A minibinder on the sheet edge and helix of a PrcB family protein

The surface this binder covers combines an exposed strand edge, a neighbouring helix bearing basic side chains, and several polar loops. It belongs to a protease complex subunit PrcB family protein from Eubacterium ventriosum, and the sequence here may be just one domain.

Target: KDIDFTVVAEIEMPLEVKQIVEKRKEQPFKVTYSDNQYTYIIIGYGRQNHQDYSIKVNNLYETKNGIYIKTEFQGPKEYSNSENVTYPYIVVKIQQTDKSVIFSE

Starting binder, 93 residues: LQIDIQIRRNDDDDDDEIYVKIYLIDPDDDDDDFLLAIEITFRSDDGDDRIIKQTVDVDDDDEDIVKEIIEKVKNAKNLDEVLDAVLEIQNRQ

The predicted pose of the binder on its target:
Amino acid sequence: KDIDFTVVAEIEMPLEVKQIVEKRKEQPFKVTYSDNQYTYIIIGYGRQNHQDYSIKVNNLYETKNGIYIKTEFQGPKEYSNSENVTYPYIVVKIQQTDKSVIFSE
Amino acid sequence: LQIDIQIRRNDDDDDDEIYVKIYLIDPDDDDDDFLLAIEITFRSDDGDDRIIKQTVDVDDDDEDIVKEIIEKVKNAKNLDEVLDAVLEIQNRQ
């Protein structure tokens, strides 16, 4: 059962979500944060030596066992000749749920 | 299997409590591995509960990682220590 979701821009993230991302950004991480209205699915890909990565949500659906999310992490089509360190991440907002999120990638 | 841990942070008997639930998830995909879910509930300053969840991949016979998570959570004194313990173990996999 597909779930409606929003990809949340940095300016729209709750302070607690911003703090989670900043603390954990150096390494890959997967976590959810829920308040009484929304569940935020947070996926970081750790420190990268290049820029212009993209992250796409390929699937987001609910089962009786949990909520499954599948993302796709893509590098740039052409690498710039620069040593730009980046910390790619995505924050996905869904309706608040007590179910666990299963990261299927 | 579900394990419930309560962390009380002060002696003033207020509602500043941290609850940690640790349980196994059996995913629907055909992977034989299990996920260990660590669910952390804490009360924000506005009185609403907030929930943070993390998962750790667990091989069927890796009882040591489960015991390690439980011990680190039981010894944690605040939210940051719980979160740090889970992250450390998550990244050793």

The binder's fourth strand pairs with the target's strand around Thr32 and Ser34. Its second helix lies against target Lys23, Arg24 and Gln27, and a loop reaches target Asn65. All structures and all verdicts on binding here come from computation, not experiment. Each design is made from the best so far, called the reference, and compared with it.

The first design puts histidine in place of binder Tyr23, which hydrogen-bonds to target Ser100, and threonine in place of Arg50, which lies against target Tyr33 and Asp35 and hydrogen-bonds to the tyrosine. The result is a large predicted loss. No reliable binding arrangement emerges, so neither change can be singled out.

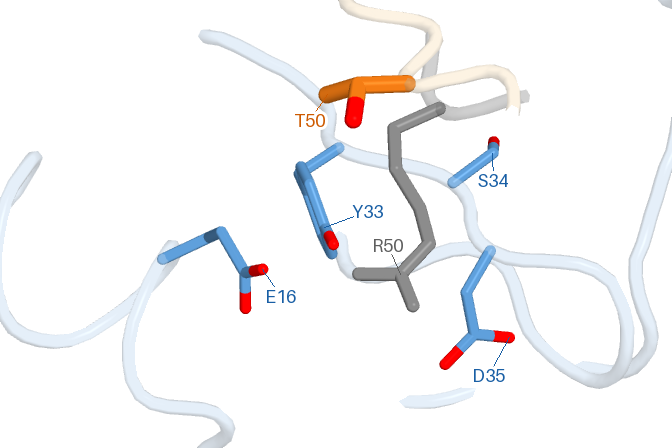
Threonine in place of binder Arg50 near target Glu16, Tyr33, Ser34 and Asp35, with the old side chain gray, the new one orange and target residues blue. In every panel, a dashed line is a polar contact in that particular model; some don't hold up in repeat predictions, and the text doesn't count them.

Next comes isoleucine in place of Leu83, in the binder's second helix, where the leucine's backbone hydrogen-bonds to target Arg24. This brings a predicted gain and becomes the reference. Ile83 rests against Arg24, while binder Asp80 adds a salt bridge to that arginine, and Asn91 moves from target Gln27 to the backbone of Pro28. The branched side chain may hold the arginine where the aspartate can reach it.

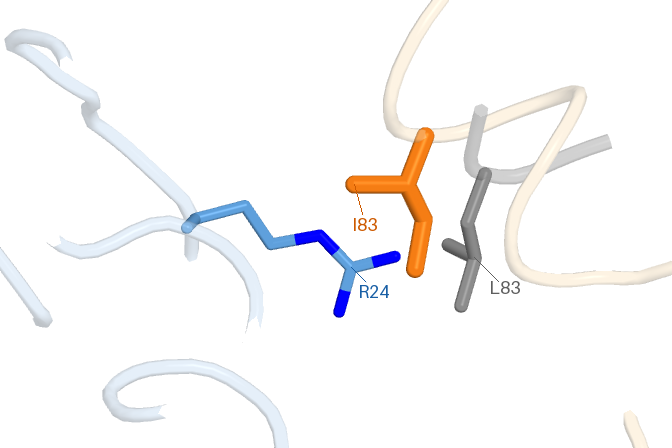
Isoleucine in place of binder Leu83, beside target Arg24.

Glutamine in place of binder Asp80 alters the residue that now forms salt bridges with target Lys23 and Arg24. A large loss is predicted. Gln80 merely leans on Lys23, and the binder's loop lets go of target Asn65. A neutral amide probably cannot stand in for a carboxylate between basic side chains.

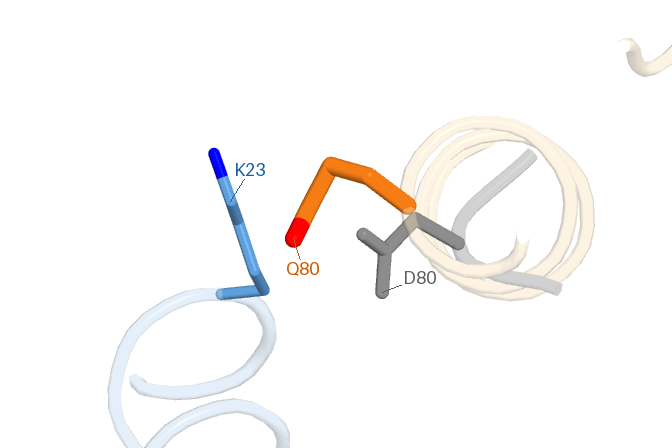
Glutamine in place of binder Asp80 near target Lys23, with the old binder laid onto the new pose.

Another design combines glutamate in place of binder Asp49, which only grazes target Asn36, with proline in place of the salt-bridging Asp80. It too suffers a large predicted loss, with no dependable model of the complex. Proline removes the charge and could disturb the helix, though the glutamate's share is unknown.

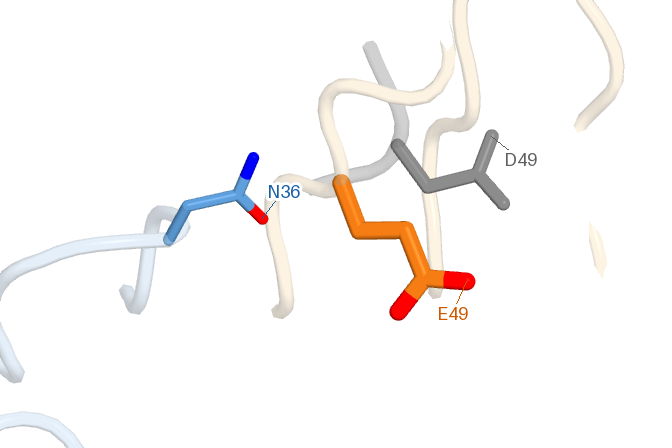
Glutamate in place of binder Asp49, near target Asn36.

On the binder's fourth strand, lysine goes in place of Arg50, the partner of target Tyr33 and Asp35, and tyrosine in place of Lys53. That lysine pairs backbones with target Thr32, hydrogen-bonds to the backbone of Asp98 and touches Ser100. The predicted loss is large, and the binder's position is again uncertain. Lysine lacks arginine's flat guanidinium and tyrosine lacks lysine's flexible, charged tip, so either could be responsible.

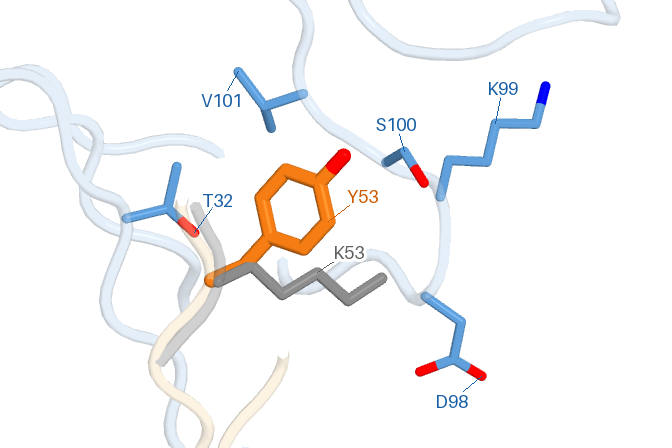
Tyrosine in place of binder Lys53, near target Thr32, Asp98, Lys99, Ser100 and Val101.

Serine in place of Tyr23 changes a residue on the binder's second strand that, in this reference, only brushes target Ser100. The outcome is a large predicted loss. Ser23 makes no consistent contact, and binder Asp28 loses target Asn65 and Tyr68. The tyrosine's own contact hardly explains this; perhaps its ring supports the binder's fold.

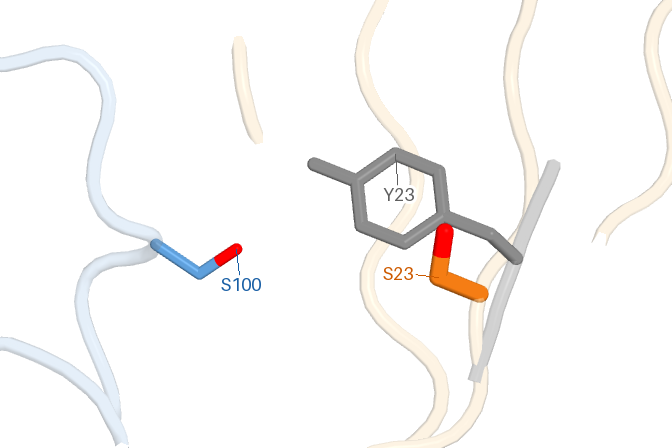
Serine in place of binder Tyr23, near target Ser100.

With methionine in place of binder Ile52, the change falls on a fourth-strand side chain that sits against target Tyr33. This gives a large predicted loss. Met52 touches target Ile20 instead of the aromatic ring. A compact, beta-branched residue probably suits both the strand and this hydrophobic patch better than a long, flexible one.

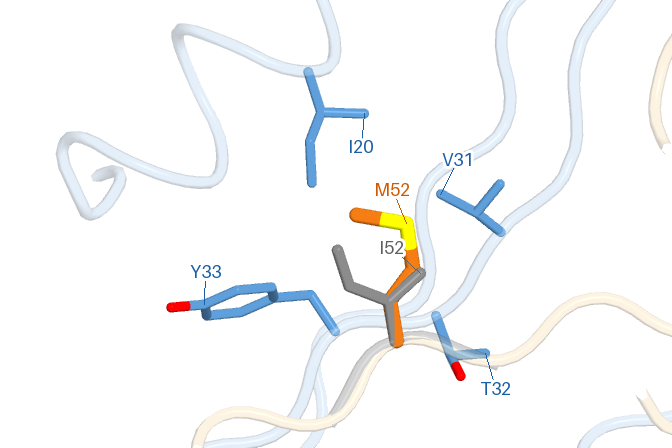
Methionine in place of binder Ile52, among target Ile20, Val31, Thr32 and Tyr33.

The next design has asparagine in place of binder Asp28, which hydrogen-bonds to target Thr63, Asn65 and Tyr68, and arginine in place of Asn91, which bonds to the backbone of target Pro28. Together they produce a large predicted loss. Asn28 finds no lasting partner, Arg91 lies against target Gln27, and binder Asp80 loses its bridge to Arg24. The loop may need a carboxylate to accept hydrogen bonds, but the effects cannot be separated.

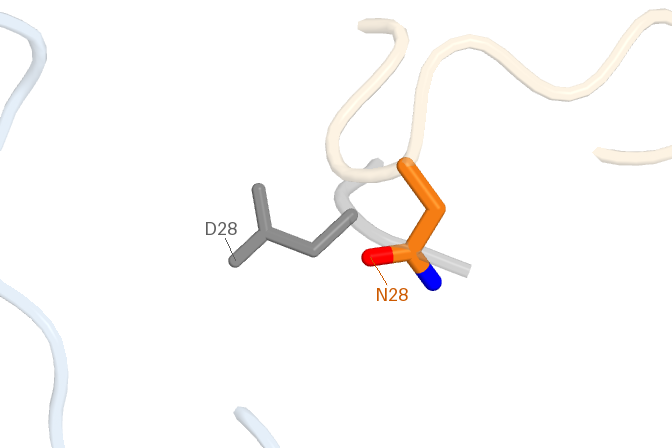
Asparagine in place of binder Asp28, with the old binder laid onto the new pose and no target residue close enough to draw.

Proline in place of binder Asp26, whose backbone hydrogen-bonds to target Asn65, comes with valine in place of Leu87, which touches target Arg24 and Phe29. The pair yields a predicted gain, and both join Ile83 in the reference. Pro26 keeps the backbone bond, and Val87 keeps Phe29 while leaving Arg24. Binder Lys53 gains a hydrogen bond to target Ser100, and Thr55 one to the backbone of Val101. Proline may stiffen the loop, or the smaller valine may let the helix settle; the credit could lie with either.

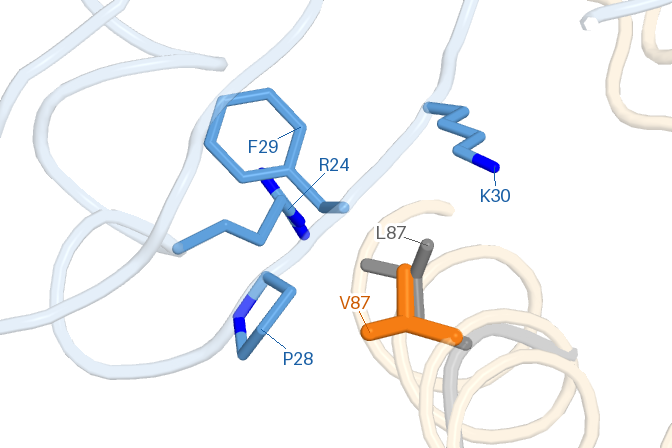
Valine in place of binder Leu87, near target Arg24, Pro28, Phe29 and Lys30.

Now glutamine goes in place of binder Tyr23, still only skimming target Ser100, and valine in place of Asp48, which hydrogen-bonds to target Asn36. The comparison shows a predicted loss. Gln23 has no regular contact, Val48 touches Asn36 without the hydrogen bond, and binder Pro26 and Lys53 lose their bonds to target Asn65 and Ser100. The missing ring or the missing polar partner could account for it.

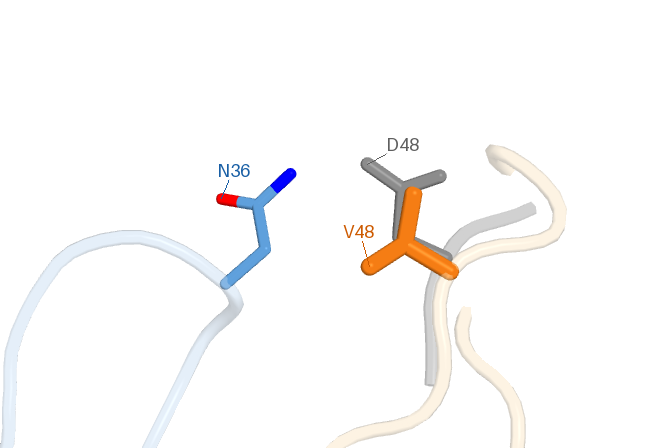
Valine in place of binder Asp48, beside target Asn36.

Two binder side chains are then shortened: alanine in place of Leu35, which touches target Ile102 from the third strand, and valine in place of Ile51, which pairs backbones with target Ser34. Predicted binding is essentially unchanged, and the reference stays. Ala35 no longer reaches the target, while Val51 keeps the pairing. The leucine's contact seems dispensable, although a new bond from binder Tyr23 to target Ser100 may compensate.

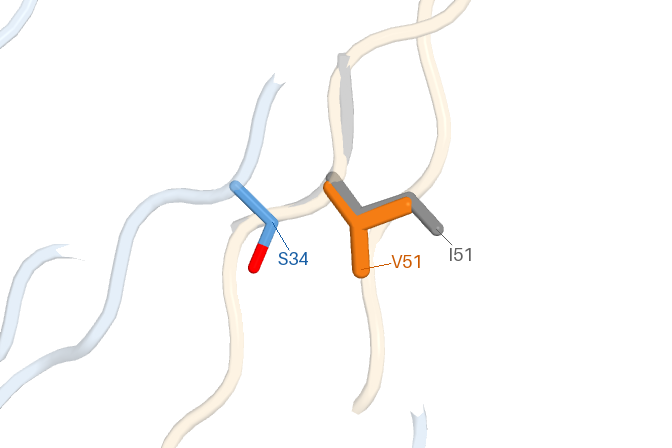
Valine in place of binder Ile51, beside target Ser34.

Glutamate in place of binder Asp28, nestled against target Thr63, Asn65 and Tyr68, is tried with asparagine in place of Asp80, the partner of target Lys23 and Arg24. The prediction is a large loss. Glu28 still touches those residues but hydrogen-bonds only to Thr63, and Asn80 hydrogen-bonds to Arg24 without forming salt bridges. Extra length at one site and lost charge at the other are both plausible causes.

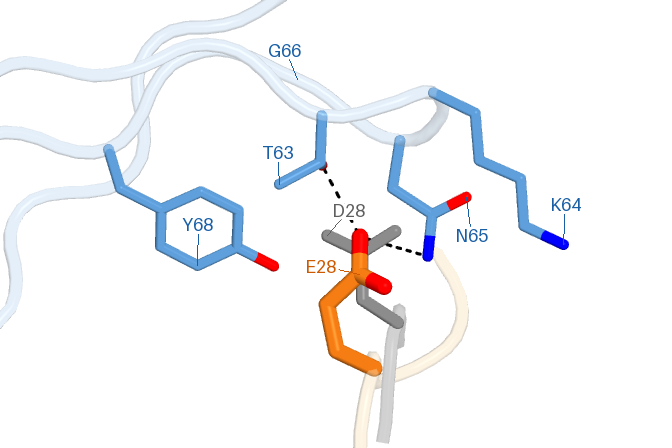
Glutamate in place of binder Asp28, among target Thr63, Lys64, Asn65, Gly66 and Tyr68.

Tyrosine in place of binder Asp80 sets an aromatic ring where the aspartate meets target Lys23 and Arg24. Here the predicted loss is large. Tyr80 lies against target Glu16 and Gln19 instead, and although binder Asp84 picks up Lys23, Val87 leaves target Phe29. Every replacement at position 80 has removed the charge, which is likely the shared problem.

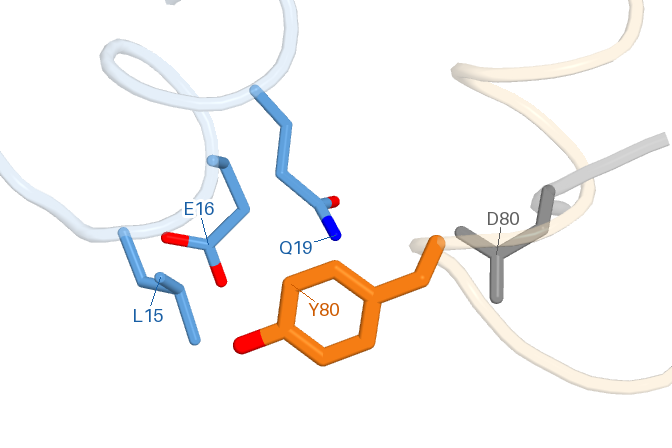
Tyrosine in place of binder Asp80 near target Leu15, Glu16 and Gln19, with the old binder laid onto the new pose.

On the binder's third strand, valine goes in place of Ala37, which is at the limit of contact with target Ser100. There is no appreciable predicted change, and the alanine stays. Val37 is just as marginal, suggesting room for a little bulk but nothing to grip.

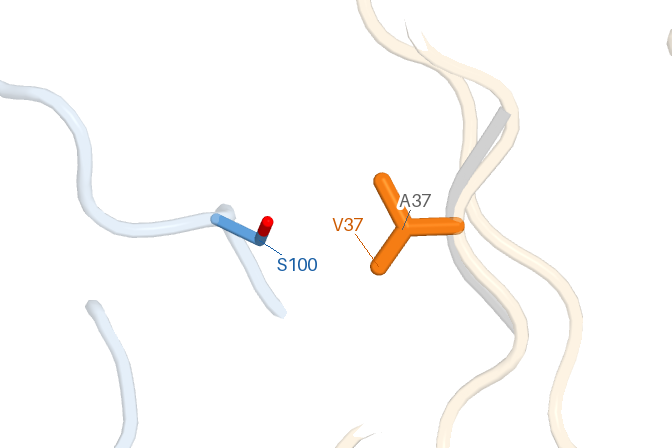
Valine in place of binder Ala37, near target Ser100.

Aspartate in place of binder Gln54 alters a fourth-strand residue resting on target Val31. A large predicted loss follows. Asp54 keeps Val31 and forms a salt bridge with target Arg24, but the binder shifts, and its loop loses hydrogen bonds to target Thr63 and Asn65. The new charge pair may pull the binder away from a better overall fit.

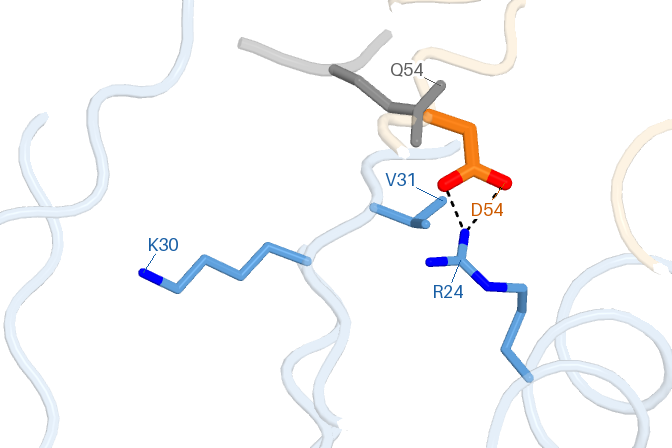
Aspartate in place of binder Gln54, near target Arg24, Lys30 and Val31.

Valine in place of binder Ile51, the backbone partner of target Ser34, is also tried alone. The prediction holds level, and the reference keeps isoleucine. Val51 pairs in the same way, as expected if the main chain does the work here.

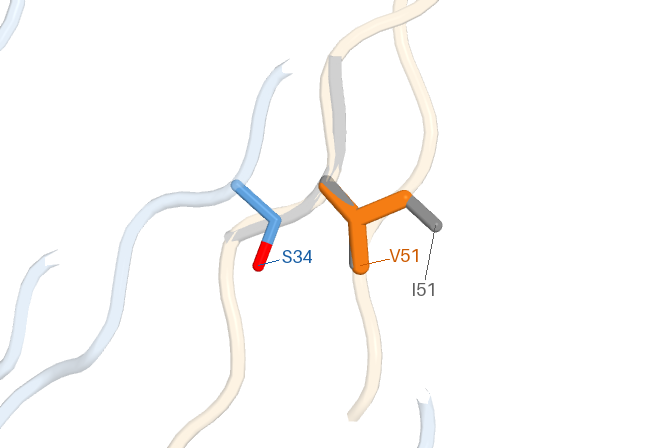
Valine in place of binder Ile51, next to target Ser34.

The best design overall carries Pro26, Ile83 and Val87. It shows a large predicted gain over the start, and its interface is modelled with confidence.

Final binder: LQIDIQIRRNDDDDDDEIYVKIYLIPPDDDDDDFLLAIEITFRSDDGDDRIIKQTVDVDDDDEDIVKEIIEKVKNAKNLDEVIDAVVEIQNRQ

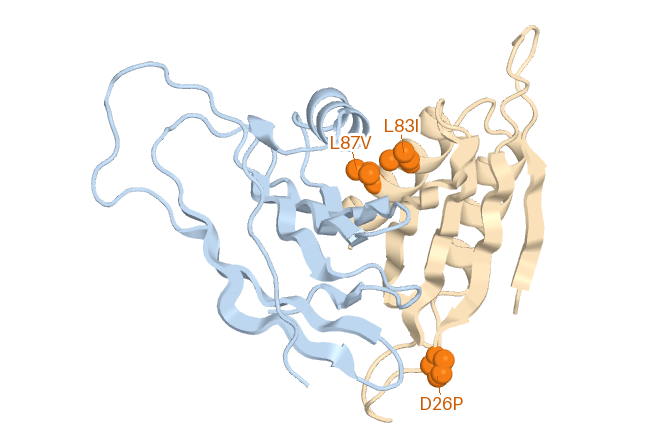
The whole final complex, with the target pale blue, the binder pale orange and side chains that differ from the start as orange spheres.

For this target, the predictions favor a binder strand paired through positions 51 and 53 with target Ser34 and Thr32. Position 51 accepts valine or isoleucine, whereas 52 prefers isoleucine to methionine against target Ile20 and Tyr33, and 54 prefers neutral glutamine to aspartate over target Val31. Binder Asp48, Arg50 and Lys53 supply polar contacts that look worth keeping, though each was changed only in combination.

On the binder's helix, the predictions favor aspartate at 80 facing target Lys23 and Arg24, with branched hydrophobic residues at 83 against Arg24 and at 87 against Phe29. In its loop, they favor aspartate at 28 for target Thr63, Asn65 and Tyr68, with proline at 26, though the evidence for these and for Val87 comes from paired changes. Binder positions 35 and 37 appear forgiving. The changes to avoid are neutralizing Asp80, shrinking Tyr23 despite its slight contact, and adding a salt bridge that displaces the rest of the interface.